The target is general stress protein 26 from Staphylococcaceae, and the sequence used here may cover just one domain of it.

Target sequence: MEQSRVIERIEEILDESKIGVLSTAKDNVPNSRYMWFYNDGLTLYAKTNDQSPKYDELEQNPKAHILLGFNDTDNNAFVEINGSVERIDDQDTIDWLWEKQDKTFFDSKENPHLKVLKVTPDEIKIMNDDEEPVEITL

The site spans strand residues (I19, V21, S32 to W36, Y38, K47, N49), two helix residues (P53, K54) and two stretches of loop (Q51 and S52; Q101 and K103 to F106).

The binder is a nanobody, and its starting sequence is: EVQLVESGGGLVQPGRSLTLSCAASGFTFNMYVMGWYRQAPGKQRELVAAIEDSVTNYADSVKGRFTISRDNAKNSIYLQMNSLRPEDTALYYCAAIVSFNSGFVSYWGQGTQVTVSS

Residues are numbered sequentially along each chain, not by an antibody scheme. All structures and outcomes here are computed predictions, untested by experiment. Each trial makes one or two substitutions in the best design so far, called the baseline.

Trial 1 makes F100W and N101D in the binder's CDR3. The starting design has no reliable pose, so the old residues have no contacts to describe. The pair is predicted to be beneficial and enters the baseline. W100 packs against target F105 and F106, with a backbone-to-backbone hydrogen bond to F105, while D101 forms a salt bridge with target K47. A larger aromatic ring and a complementary charge plausibly anchor the loop, though their contributions cannot be separated here.

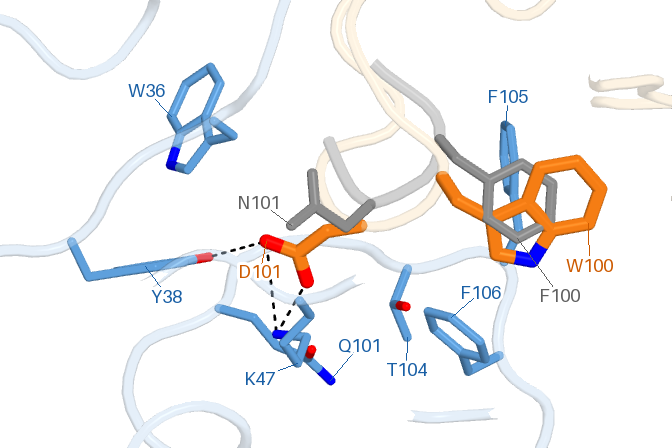
F100W and N101D near target K47, F105 and F106, with old side chains gray, new ones orange and target residues blue. Dashes in these pictures mark polar contacts in a single prediction; only those that persist from model to model count as bonds in the text.

Trial 2 makes N57R in CDR2, where the asparagine only grazes target F105. The substitution is predicted to be neutral and is not kept. The arginine rests against target F105 and D107 and hydrogen bonds to the F105 backbone, and binder D53 gains a hydrogen bond to target S52. These added contacts bring no clear gain, perhaps because holding a long, flexible side chain still has a cost.

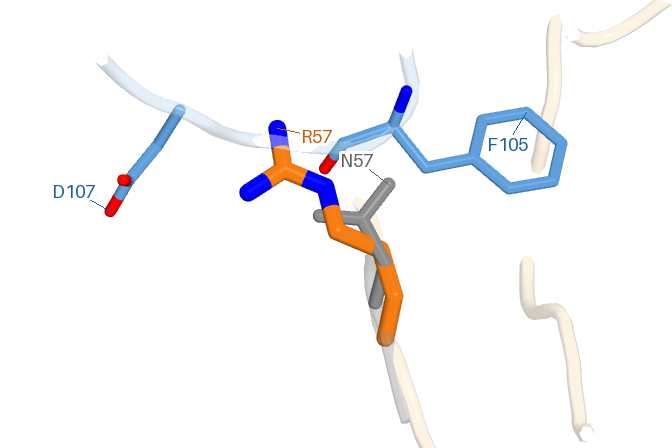
N57R beside target F105 and D107.

Trial 3 combines V98T and G103P in CDR3. V98 lies against target I19 and Y34, and G103 just brushes target F105. The variant is predicted to bind far more weakly, so the baseline stands. It has no dependable pose to inspect. Threonine may put a hydroxyl into a hydrophobic contact, or proline may restrict the loop unfavorably; this trial alone cannot tell which.

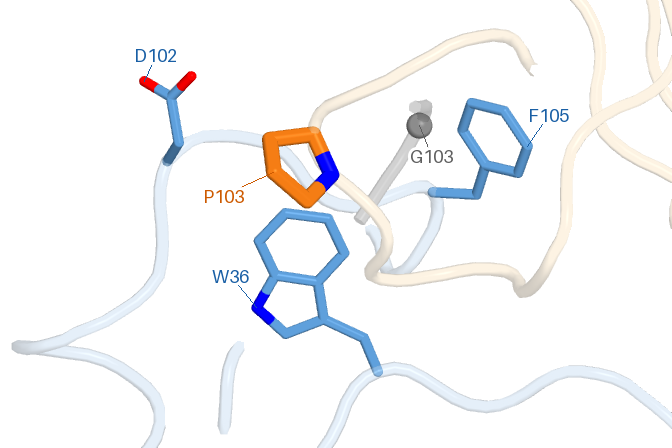
G103P overlaid on the baseline pose, with target W36, D102 and F105.

Trial 4 pairs M31E in CDR1 with V55S in CDR2. M31 nestles against target V21, R33 and Y34 and shares a backbone hydrogen bond with Y34, while V55 touches target Q51. The pair is predicted to be strongly deleterious and is dropped. The binder can no longer be placed with confidence. Although glutamate might pair with target R33, both substitutions give up nonpolar surface, which may matter more.

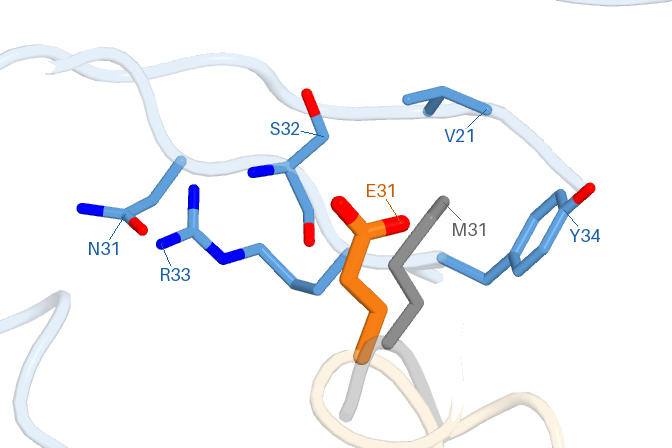
M31E overlaid on the baseline pose, with target V21, R33 and Y34.

Trial 5 makes E52M in CDR2 and F104L in CDR3. E52 forms a salt bridge with target K54, and F104 leans on target I19 and W36. This design is predicted to bind much more weakly and is set aside. No convincing pose emerges. Methionine cannot keep the charge pair and leucine offers less surface than phenylalanine, so either could be responsible.

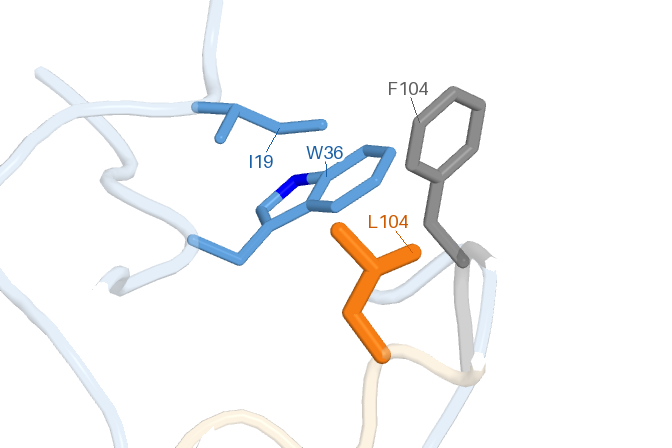
F104L with target I19 and W36.

Trial 6 makes E52K and F104W, again replacing the binder's partners for target K54 and for target I19 and W36. The combination is predicted to be highly deleterious, and the baseline is unchanged. The pose is again uncertain. Lysine would likely repel target K54, and tryptophan may fit poorly. Loss of the salt bridge could explain both this trial and the previous one, but neither isolates it.

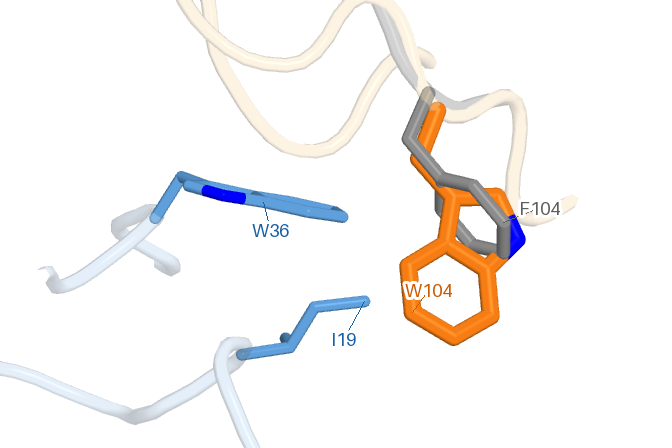
F104W overlaid on the baseline pose, with target I19 and W36.

Trial 7 makes G103P alone, replacing the CDR3 glycine that lightly touches target F105. The variant is predicted to bind far more tightly and becomes the baseline, which now carries F100W, N101D and G103P. The proline packs against target K103, T104 and F105. New hydrogen bonds join binder D53 to target S52, binder D101 to target T104, and the backbones of binder S102 and target K103. Meanwhile binder F104 leaves target I19 and W36, so those contacts appear dispensable in this design.

Proline probably stiffens CDR3 in a shape that matches the target loop. This also points to V98T, alone or in combination with the proline, as the problem in trial 3. A useful substitution can be hidden by its companion.

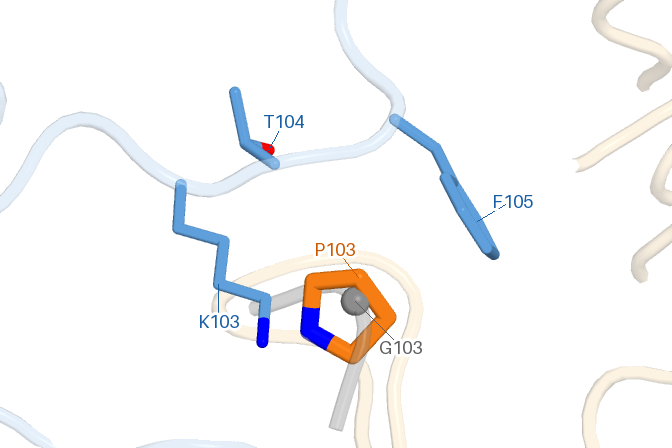
G103P with target K103, T104 and F105.

Trial 8 makes W100L in CDR3. The tryptophan lies against target F105 and F106 and has backbone hydrogen bonds with target T104 and F105. The substitution is predicted to be strongly deleterious, so W100 stays. The variant has no trustworthy pose. Leucine is hydrophobic and has the same backbone groups, which suggests that the two target phenylalanines call for a broad aromatic surface.

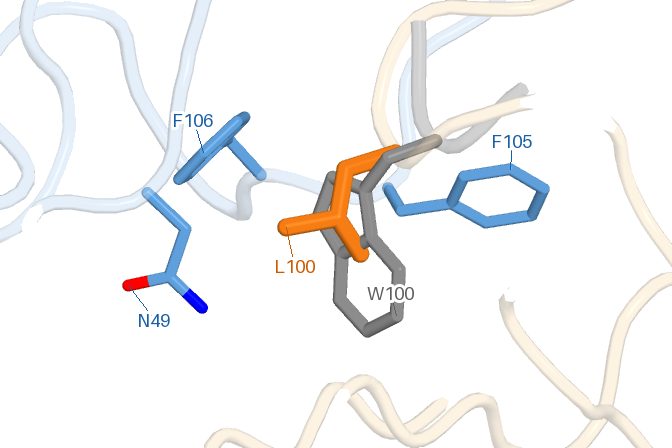
W100L with target N49, F105 and F106.

Trial 9 combines D53T and N57D in CDR2. D53 hydrogen bonds to target S52 and touches target P53, and in this baseline N57 hydrogen bonds to the backbone of target F105. Binding is predicted to be much weaker, and neither substitution is kept. The complex is poorly defined. Threonine may not reproduce the carboxylate's bond to serine, and an aspartate side chain cannot donate a hydrogen bond as asparagine does. Either loss could account for the result.

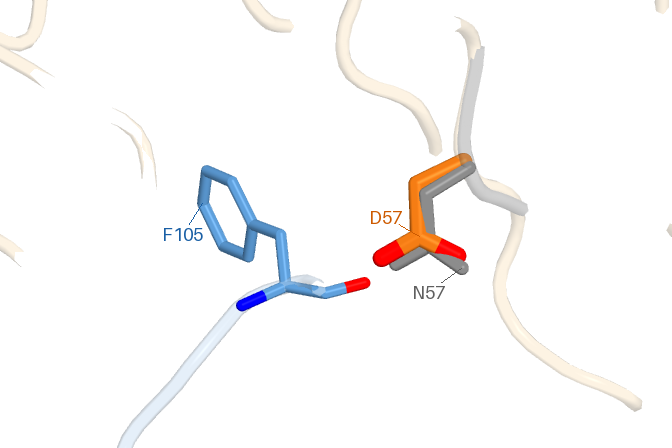
N57D overlaid on the baseline pose, with target F105.

Trial 10 makes D101Y in CDR3. The aspartate sits against target Y38 and K47, forms the salt bridge with K47, and hydrogen bonds to target Y38, Q101 and T104. Tyrosine is predicted to be highly deleterious and is rejected. No reliable pose remains. A bulky, neutral ring probably cannot replace a compact charge at the center of this polar network.

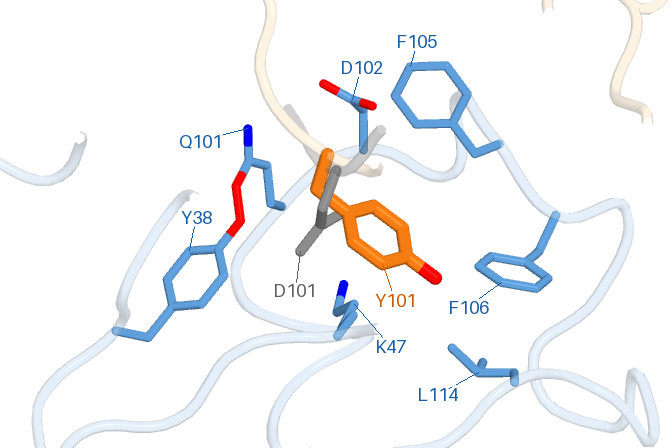
D101Y with target Y38, K47 and Q101.

Trial 11 makes S54D and V55F in CDR2. S54 has only glancing contact with target Q51, while V55 rests on target N49 and Q51. The variant is predicted to bind far more weakly, leaving the baseline as it is. Its placement is too uncertain for contacts to explain the result, and the added charge and added bulk are both possible causes.

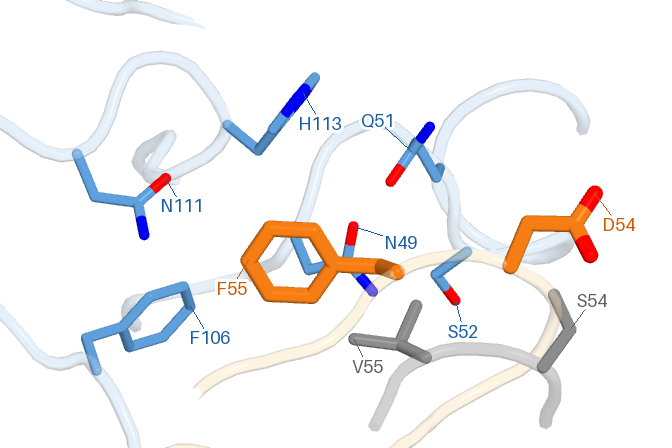
S54D and V55F with target N49, Q51, F106 and H113.

Trial 12 makes D101N, putting an amide in place of the carboxylate that engages target Y38, K47, Q101 and T104. The substitution is predicted to be strongly deleterious, and D101 is retained. This return to the starting residue leaves no dependable pose, even with W100 and P103 in the binder. Asparagine is almost the same size as aspartate, so the likely requirement is the charged carboxylate, which tyrosine also lacks.

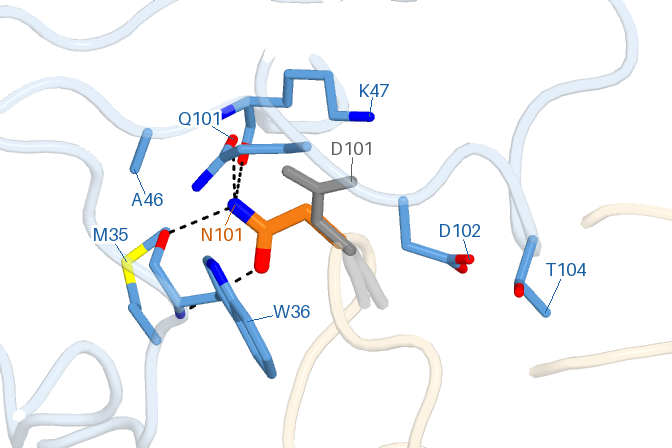
D101N with target W36, K47, Q101 and T104.

Trial 13 makes D53L in CDR2, where the aspartate hydrogen bonds to target S52 and contacts target P53. The design is predicted to bind much more weakly and is discarded. It does not settle into a credible pose. Leucine's side chain cannot hydrogen bond, and any packing it offers against the target proline apparently fails to compensate.

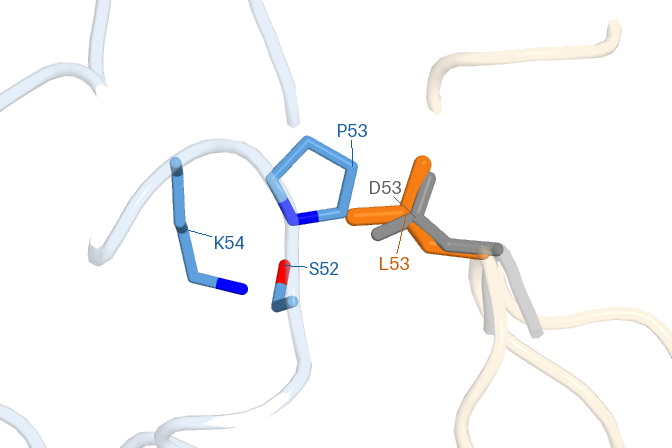
D53L overlaid on the baseline pose, with target S52, P53 and K54.

Trial 14 combines D53L with I97L in CDR3. D53 contacts target S52 and P53, and I97 presses against target F105. The pair is predicted to be highly deleterious and is not carried forward. Again the pose is unresolved. Since D53L alone is enough to produce this outcome, little can be said of I97L except that it does not rescue the design.

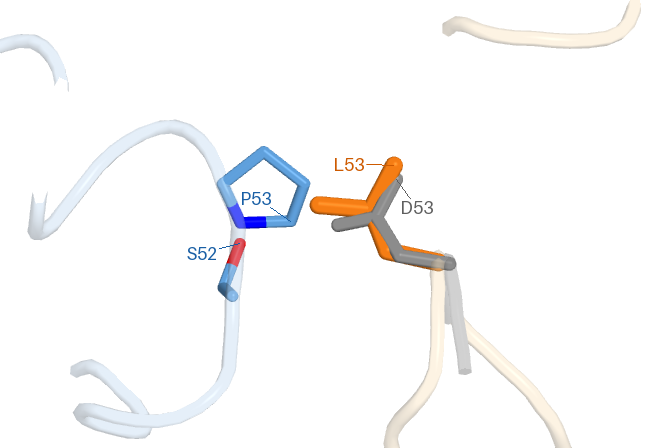
D53L overlaid on the baseline pose, with target S52 and P53.

Trial 15 makes V55F alone, replacing the CDR2 valine that rests on target N49 and Q51. The variant is predicted to bind far more weakly, so V55 stays. Here a pose persists: the phenylalanine keeps both contacts and also reaches target F106 and H113. Binder E52 gains a hydrogen bond to target N49, binder K63 a salt bridge with target D107, and binder D101 a contact with target W36.

However, binder M31 loses its packing against target V21 and its backbone bond to target Y34, and binder S102 loses its backbone bond to target K103. The larger ring seems to shift the nanobody, trading well-placed contacts for less valuable ones. It may have done harm in trial 11 as well.

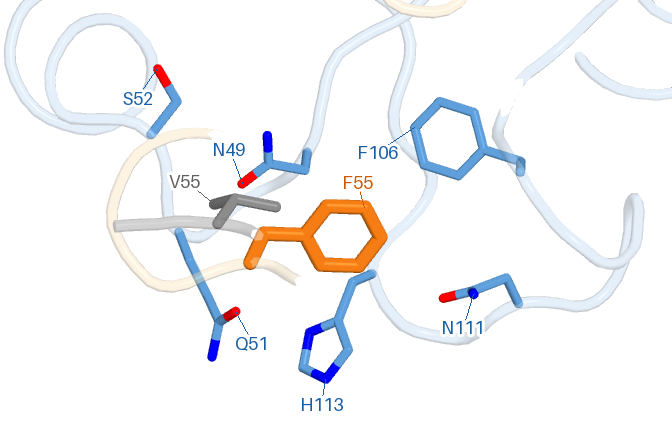
V55F with target N49, Q51, F106 and H113.

The best design overall is that of trial 7, with F100W, N101D and G103P. It is predicted to bind far more tightly than the starting nanobody, though confidence in its modelled interface is only moderate.

Final sequence: EVQLVESGGGLVQPGRSLTLSCAASGFTFNMYVMGWYRQAPGKQRELVAAIEDSVTNYADSVKGRFTISRDNAKNSIYLQMNSLRPEDTALYYCAAIVSWDSPFVSYWGQGTQVTVSS

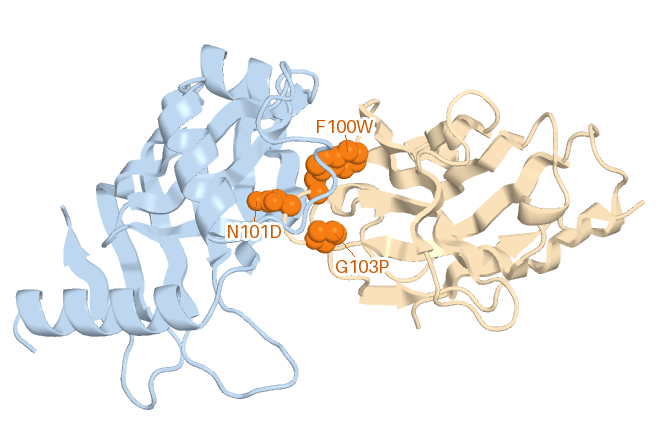
The whole final complex, with the target pale blue, the binder pale orange and the side chains from F100W, N101D and G103P as orange spheres.

The predictions favor a binder that surrounds target F105 and grips the loop carrying it. Binder V33, L47, A50, I97, W100 and P103 all pack against that residue, and binder N57 bonds to its backbone. The clearest preferences in CDR3 are a large aromatic side chain at position 100, a compact negative charge at 101 facing target K47, and proline at 103. In CDR2, they are aspartate at 53, probably as a hydrogen bond acceptor for target S52, and a modest side chain such as valine at 55.

Evidence from paired substitutions is less direct, but it favors keeping binder M31 and V98 nonpolar against the target strands around Y34, and binder E52 acidic opposite target K54. The predictions argue against neutralizing the binder's interface carboxylates, shrinking its tryptophan at 100, or adding bulk at 55, where extra contacts come at the expense of backbone hydrogen bonds.